Q: The target is trans-2,3-dihydro-3-hydroxyanthranilate isomerase.

Target sequence: MATLSYRIVNVFTRGGTLTGNPLCVFEDGRGLDETAMQALARQMNLSETTFILPSDRATARVRIFTPSYEMPFAGHPTLGTAHVVRELLSAGDAVTLEMKAGVIPVAAKGDRWTLQANRPSWREVSESRAELAQMLGLVSGDLVERPLWVNAGKEQLAVPVASADAVRRAAPQADAFRRLKSVDGQSMAYVFADNGDARDSVTARFFFPNGAAILEDPATGSACANLGGWFCAMQPGVDLVREVQQGDEIHRPSTLYLAVRGGEVTVGGDVIALARGTLAL

Starting minibinder: MSEEFEELLEEMLEKVEEAENFEEFFEVRREYMEKARELALNSDDPDASDNLFDFLLEGMRAMIRFAERILREHGDDDDDDEDYAFYRFWV

Modelled complex:
């Protein structure tokens, strides 16, 4: 019977231990085959579970699983796993993680971890403002500026709205929402309001389909990266930072730190260790 | 970023330009990350930790640009070593 050590961490936290997007990290995945890793991810039933493994070319190797399948890369699992790797291996604040997607660098300042997105691209939306508003349970007057399909690693719809109140009122209409298609056939939208306040804050919500329902993610690194791409489209050549507030409506208040510099997008978040334990297999 | 950290970054980037493979790149990176850490620890500048973090971000950017360059120049189209290429898919 093997004994496995694991951690629970929260990523993109907002000042509280029970904020952000949770992650389970198995400290040593050696001796586990893919079937066991997938079964453990199903057992833990968080958005993702990661397994740390040795690497001969990076600080560590990492495998990432949803309860249903393995991923080549994912945002908050990368940041959360880097946090655990730093402690386990005394690795310092410049960590690299070998994943199926490649070797991913991440950088820390204290417990704030940052990664770089792919250089963004964007395209126009074929749907009208009225169609987009109806799809989100909003009125046309709530939508501002230009919605865009944005790809800084995964194409998703960026939908600017006039206020944080409009973000809070968003209520995806399942049938209409599911007809929205990225180039990859995905129905994913980031509804956000740039608040124009002294903190440079953004209020945002991320919606995606799961079975017949439309669900909401507490803190979405890929969507925050795409918000960076949207800023590149709207303000070419402008460097900026934003504090992106997400997850309030599902009681997982989260903060993502967005930066755009020289057309390059970074996304950061604070990591808090929540728990650790052992499993007998 | 302070003048001392900018000079250190310039040195690193020059050496990165000379690197022909990931092994050489990682040796340069390791050397300069240690130098940057020592510079920050020995500094009286109240902004030393911010300067170190900015240096680490530039190192991250350099690594991504290096990976893109190596992929273009060497065109490793049929080798198991293709896993050196940075290739990220967000979910």
């Amino acid at each position: 019977m093997a004994t496995l050590s694991y951690r629970i961490v929260n990523v993109f936290t907002r000042g509280g231990t029970l904020t952000g997007n949770p992650l389970c990290v198995f400290e040593d995945g050696r001796g586990l085959d893919e079937t066991a890793m997938q079964a453990l991810a199903r057992q833990m039933n968080l958005s993702e579970t990661t397994f740390i493994l040795p690497s001969d070319r990076a600080t560590a190797r990492v495998r990432i699983f949803t309860p249903s399948y393995e991923m080549p890369f994912a945002g908050h699992p990368t940041l959360g796993t880097a946090h655990v790797v730093r402690e386990l291996l005394s690795a310092g604040d410049a960590v690299t993680l070998e994943m199926k997607a490649g070797v991913i660098p991440v950088a820390a300042k204290g417990d704030r971890w940052t990664l770089q997105a792919n250089r963004p691209s964007w395209r126009e939306v074929s749907e009208s403002r009225a169609e987009l508003a109806q799809m989100l349970g909003l009125v046309s007057g709530d939508l501002v500026e230009r919605p865009l399909w944005v790809n800084a690693g995964k194409e998703q719809l960026a939908v600017p709205v006039a206020s944080a109140d409009a973000v809070r009122r968003a209520a995806p209409q399942a049938d209409a929402f599911r007809r929205l298609k990225s180039v990859d056939g995905q129905s994913m939208a980031y509804v956000f309001a740039d608040n124009g306040d002294a903190r440079d804050s953004v209020t945002a919500r991320f919606f995606f389909p799961n079975g017949a329902a439309i669900l909401e993610d507490p803190a979405t690194g890929s969507a925050c990266a795409n918000l960076g791409g949207w800023f590149c489209a709207m303000q070419p050549g402008v460097d900026l930072v934003r504090e992106v507030q997400q997850g309030d409506e599902i009681h997982r208040p989260s903060t993502l730190y967005l930066a755009v510099r020289g057309g390059e997008v970074t996304v950061g978040g604070d990591v808090i260790a929540l728990a650790r334990g052992t499993l007998a297999l | 970023m302070s003048e001392e950290f900018e000079e250190l970054l310039e040195e690193m980037l020059e050496k990165v330009e000379e690197a022909e493979n990931f092994e050489e790149f990682f040796e340069v990176r390791r050397e300069y990350m240690e130098k940057a850490r020592e510079l920050a620890l020995n500094s009286d500048d109240p902004d030393a930790s911010d300067n170190l973090f900015d240096f680490l971000l530039e190192g991250m950017r350099a690594m991504i640009r290096f990976a893109e360059r190596i992929l273009r120049e060497h065109g490793d189209d049929d080798d198991d070593d293709e896993d050196y290429a940075f290739y990220r898919f967000w979910v």

Every structure and binding outcome here is computed, not measured.

In binder helices 3 and 4, Leu57 rests on target Thr114 and Asp83 forms a salt bridge with target Arg57. After L57M+D83E, how well does it bind?

A: Probably about as well as before, so the starting design remains the parent. Met57 adds target Thr266, while Glu83 makes no stable contact. The lost salt bridge may be dispensable, or offset by the methionine.

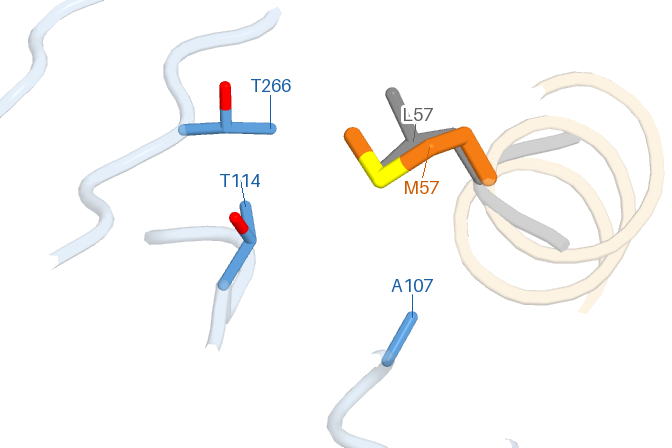
L57M near target Ala107, Thr114 and Thr266, with the old side chain gray, the new one orange and target residues blue. Throughout, dashed lines are the polar contacts of just the one model drawn; the text follows the consensus of the predictions, so the two can differ.

Q: Binder Ala85, in helix 4, has no lasting target contact. How does A85N change affinity?

A: It probably leaves it unchanged, and the parent stays. Asn85 only grazes target Gly102, suggesting a peripheral position.

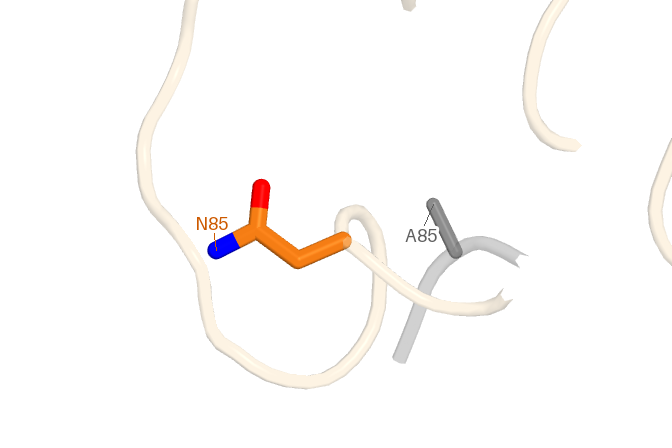
A85N, with no target residue close enough to draw.

Q: Binder Arg29, in helix 2, brushes target Ala94 and Thr96. Should I worry that R29Y might wreck binding?

A: No, predicted binding improves greatly, and this mutant becomes the parent. Tyr29 lightly touches target Thr96 and Pro105, while binder Phe26 gains target Arg57, Ala58 and Thr96. A neutral ring may suit these uncharged strand residues better than arginine and help helix 2 settle.

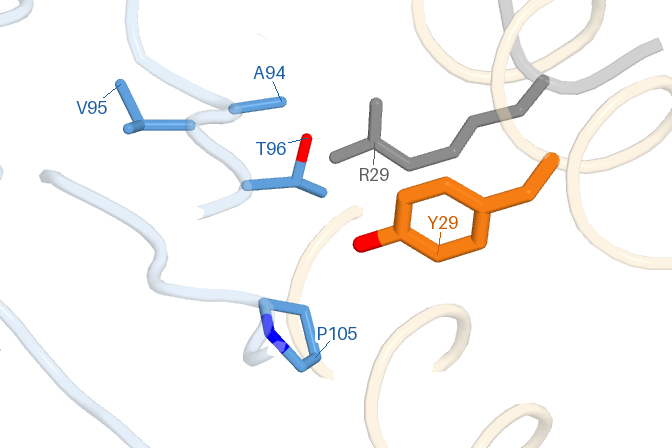
R29Y beside target Ala94, Val95, Thr96 and Pro105.

Q: In binder helix 3, Met60 lies against target Pro105, Val106, Ala107, Thr114 and Leu115. Binder Arg61 meets target Gln116 and Arg261 and pairs with Glu264. Should M60W+R61Q bind worse than the parent?

A: Yes, far worse by prediction, with no reliable placement, so it is dropped. Tryptophan may crowd the strands, and glutamine cannot form the salt bridge, but their effects aren't separable.

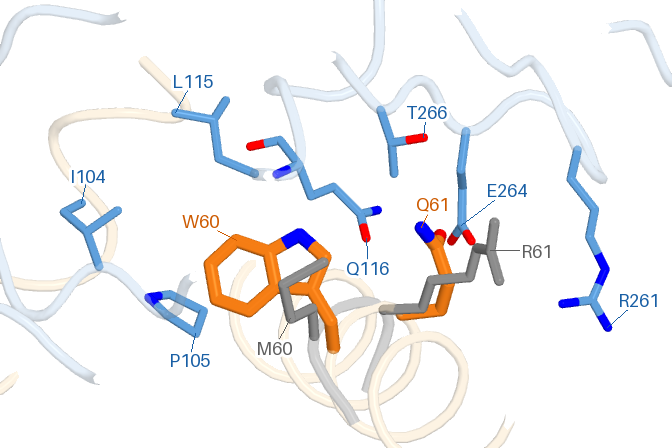
M60W+R61Q overlaid on the parent's pose, near target Pro105, Leu115, Arg261 and Glu264.

Q: Binder Leu56, in helix 3, sits against target Asp93, Ala94 and Ala107. Would L56M strengthen the grip?

A: Yes, the modelled grip strengthens, making this the parent. Met56 touches the same residues, so contacts don't explain the gain. Its flexible chain may fit the small alanines better.

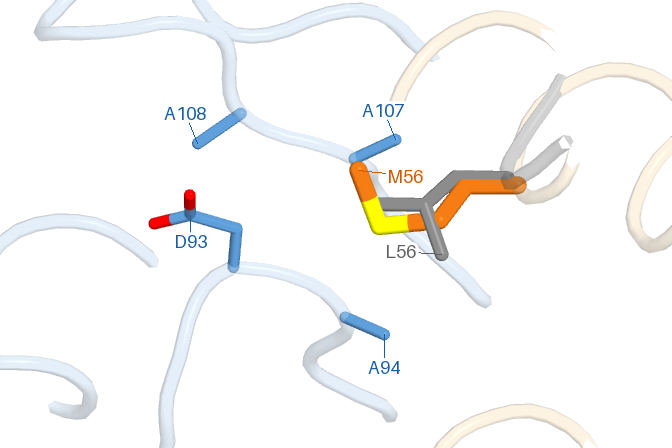
L56M beside target Asp93, Ala94 and Ala107.

Q: Binder Met60 now contacts target Pro105, Val106, Leu115 and Gln116. After M60K, how well does it bind?

A: Probably much less well, so Met60 stays. No dependable pose emerges, plausibly because lysine brings a charge into a largely nonpolar patch.

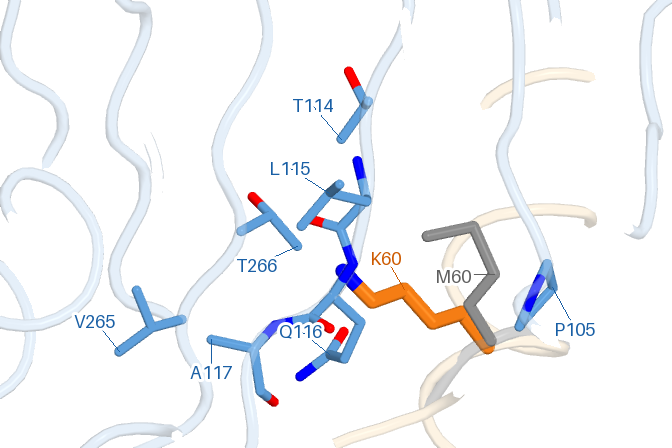
M60K overlaid on the parent's pose, near target Pro105, Thr114, Leu115 and Gln116.

Q: Phe89, in the binder's tail, skims target Phe73 and Gly153. How does F89Y change affinity?

A: Predicted affinity holds steady, and the parent is retained. Tyr89 leans on target Pro72, and these loops seem to accept either ring.

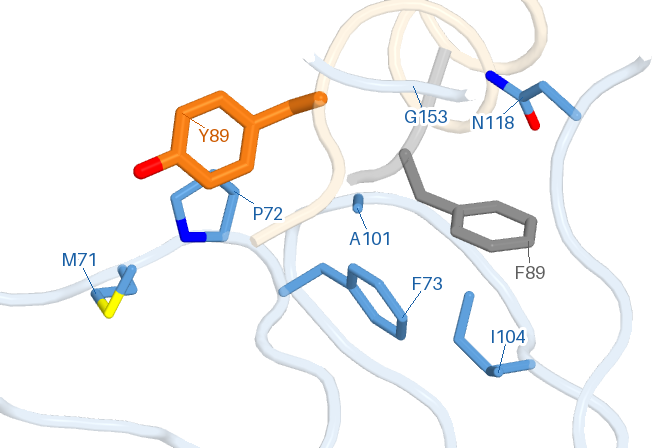
F89Y near target Pro72, Phe73 and Gly153.

Q: In binder helix 3, Asp50 pairs with target Lys109, and Phe53 covers target Ala107, Ala108 and Lys109. Should I fear D50E+F53I?

A: Yes, binding is predicted to worsen sharply, with no trustworthy pose, and both are discarded. Glutamate's extra length might misalign the salt bridge, or branched isoleucine might fit poorly.

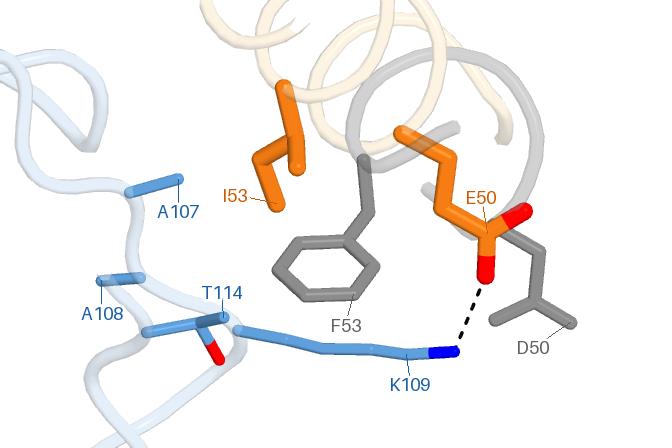
D50E+F53I near target Ala107, Ala108 and Lys109.

Q: Binder Ile64, in helix 3, rests on target Gln116. Should I64R bind worse than the parent?

A: Yes, it is predicted to, so Ile64 stays. Arg64 hydrogen-bonds to target Asn118 and the Gln116 backbone, which doesn't explain the decline. The cost of shedding water from its charge may cancel those gains.

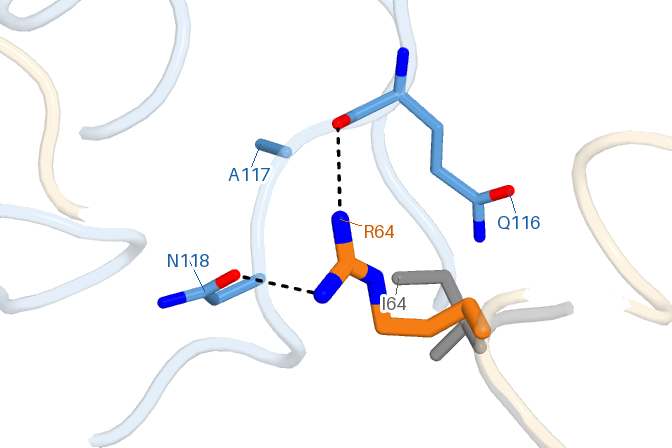
I64R beside target Gln116, Ala117 and Asn118.

Q: Binder Ala85 now brushes target Ala101 and Gly102. Would A85N strengthen this parent's grip?

A: No, computed binding stays roughly where it was, and alanine remains. Asn85 merely skims target Ala101, again suggesting a minor role.

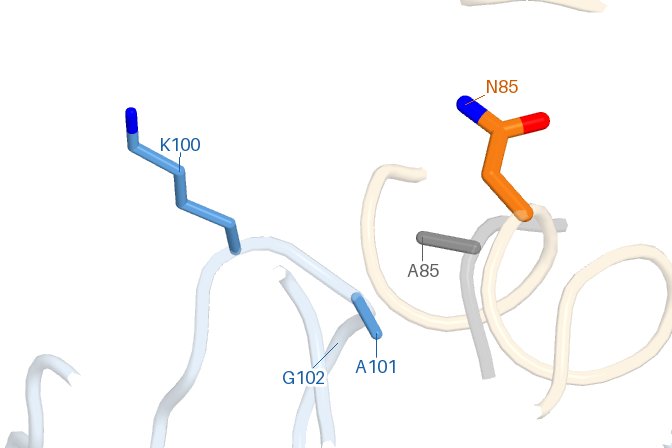
A85N near target Lys100, Ala101 and Gly102.

Q: Binder Phe53 lies on target Ala107, Ala108 and Lys109, and binder Leu57 on target Thr114. After F53N+L57I, how well does it bind?

A: Probably better, and it becomes the parent. Asn53 keeps only target Lys109, and Ile57 grazes target Thr266. Binder Phe26 gains target Pro105, and binder Arg61 hydrogen-bonds to the target's Arg261 backbone. Helix 3 may seat better, though neither substitution can be credited alone.

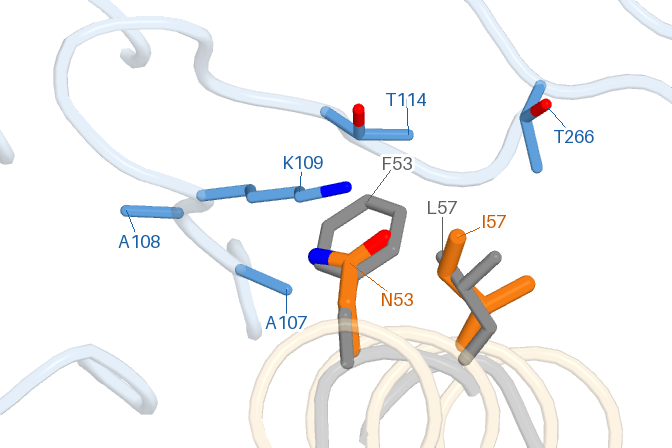
F53N+L57I near target Ala107, Lys109, Thr114 and Thr266.

Q: Binder Ile64 touches target Gln116, and binder Ala85 brushes target Ala101. How does I64R+A85N change affinity?

A: It probably changes little, so neither is kept. Arg64 retains target Gln116 and hydrogen-bonds to Asn118, while Asn85 grazes target Ala101 and Asn118. Binder Phe26 loses target Pro105 and binder Trp90 loses target Ala117, perhaps offsetting the additions.

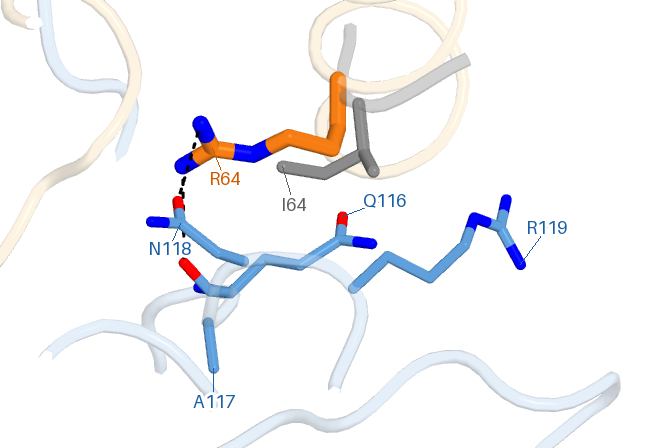
I64R near target Gln116, Asn118 and Arg119.

Q: Binder Met60 nestles against target Pro105, Val106, Ala107 and Thr114. Should I worry about M60R?

A: Yes, predicted binding falls steeply without a credible pose, and Met60 is kept. As with lysine, this patch seems to reject a buried positive charge.

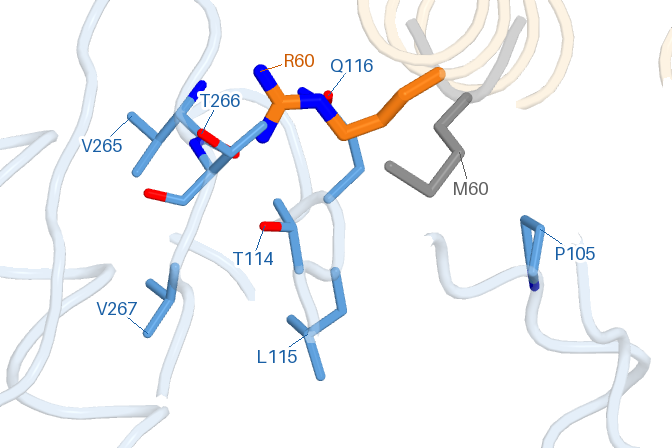
M60R overlaid on the parent's pose, near target Pro105, Thr114 and Leu115.

Q: With binder Ile64 still against target Gln116, should I64R alone bind worse than this parent?

A: No, it should bind about the same, and the parent stands. Arg64 contacts target Gln116 and Asn118, while binder Phe26 and Trp90 suffer the same losses as with I64R+A85N. Arginine's extra reach seems to bring no net benefit in either parent.

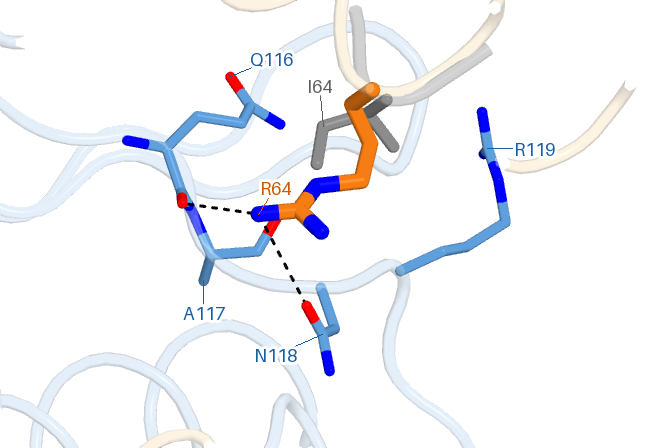
I64R beside target Gln116, Ala117 and Asn118.

Q: Binder Arg61 bonds to target Glu264 and the Arg261 backbone, while binder Phe89 skims target Pro72, Phe73 and Gly153. Would R61V+F89Y strengthen the grip?

A: No, the predicted grip weakens greatly, leaving no convincing pose, so both go. F89Y was neutral in an earlier parent, which points to valine, whose side chain can make neither bond.

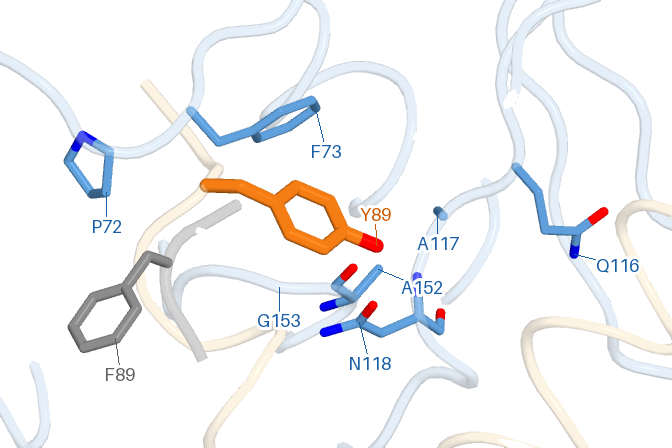
F89Y overlaid on the parent's pose, near target Pro72, Phe73 and Gly153.

Q: Binder Asp50 pairs with target Lys109, and binder Arg61 with target Glu264. After D50Y+R61E, how well does it bind?

A: Probably far less well, with no reliable docking, and the parent is unchanged. Both salt bridges are forfeited, and Glu61 could repel target Glu264, though either substitution might be responsible.

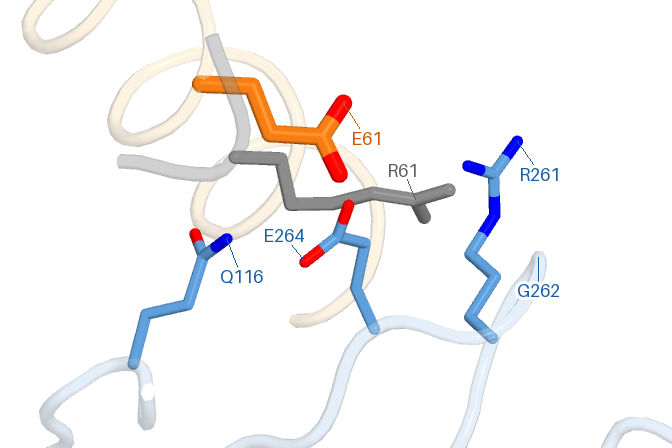
R61E near target Gln116, Arg261 and Glu264.

Q: Binder Ile57 just brushes target Thr266. How does I57E change affinity?

A: It probably lowers it greatly, with no settled pose, so Ile57 stays. Leucine, methionine and isoleucine all fit here, suggesting that the trouble is a charge partly buried against the target's strands.

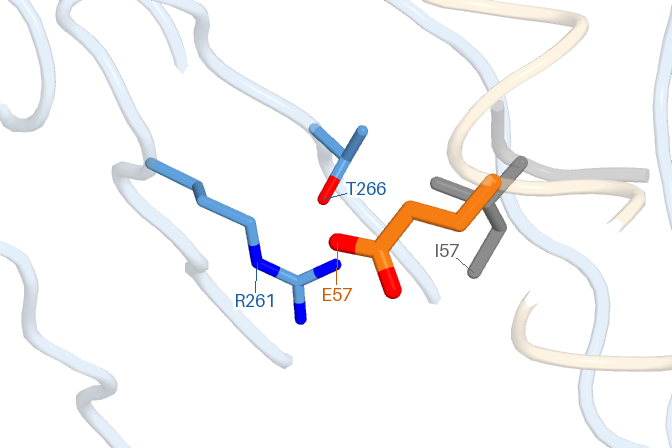
I57E overlaid on the parent's pose, near target Arg261 and Thr266.

Q: Which design is best overall?

A: The one carrying R29Y+F53N+L56M+L57I, predicted to bind far better than the start, with a confidently modelled interface.

Its sequence: MSEEFEELLEEMLEKVEEAENFEEFFEVYREYMEKARELALNSDDPDASDNLNDFMIEGMRAMIRFAERILREHGDDDDDDEDYAFYRFWV

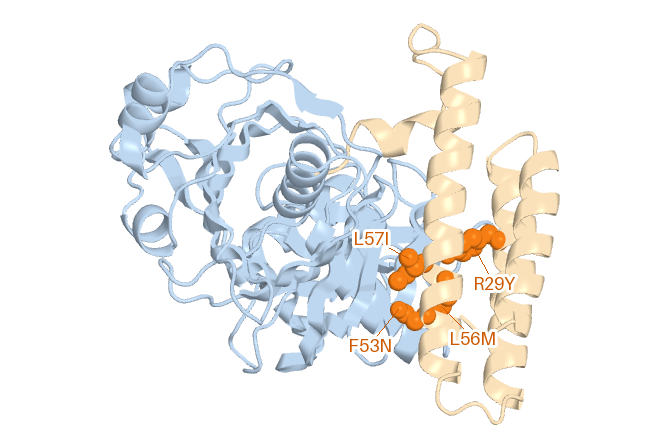
The final complex, with the target pale blue, the binder pale orange and side chains that differ from the start as orange spheres.

Q: What does this target want from a binder?

A: The predictions favor uncharged side chains over its strands: binder Phe26 and Tyr29 on target Thr96 and Pro105, Met56 on target Ala94 and Ala107, and Met60 on target Pro105 through Ala107. Binder position 57 suits a nonpolar residue, while 53 needs no ring, at least alongside Ile57.

They also favor keeping binder Arg61 opposite target Glu264 and binder Asp50 opposite target Lys109, although both were only replaced in double mutants. Binder Trp90 makes broad contact around target Phe73 and Gly153, but its importance is untested.

Avoid positive charge at binder position 60 and negative charge at 57. Arg64, Asn85 and Tyr89 offer the binder no predicted gain, even where they add contacts.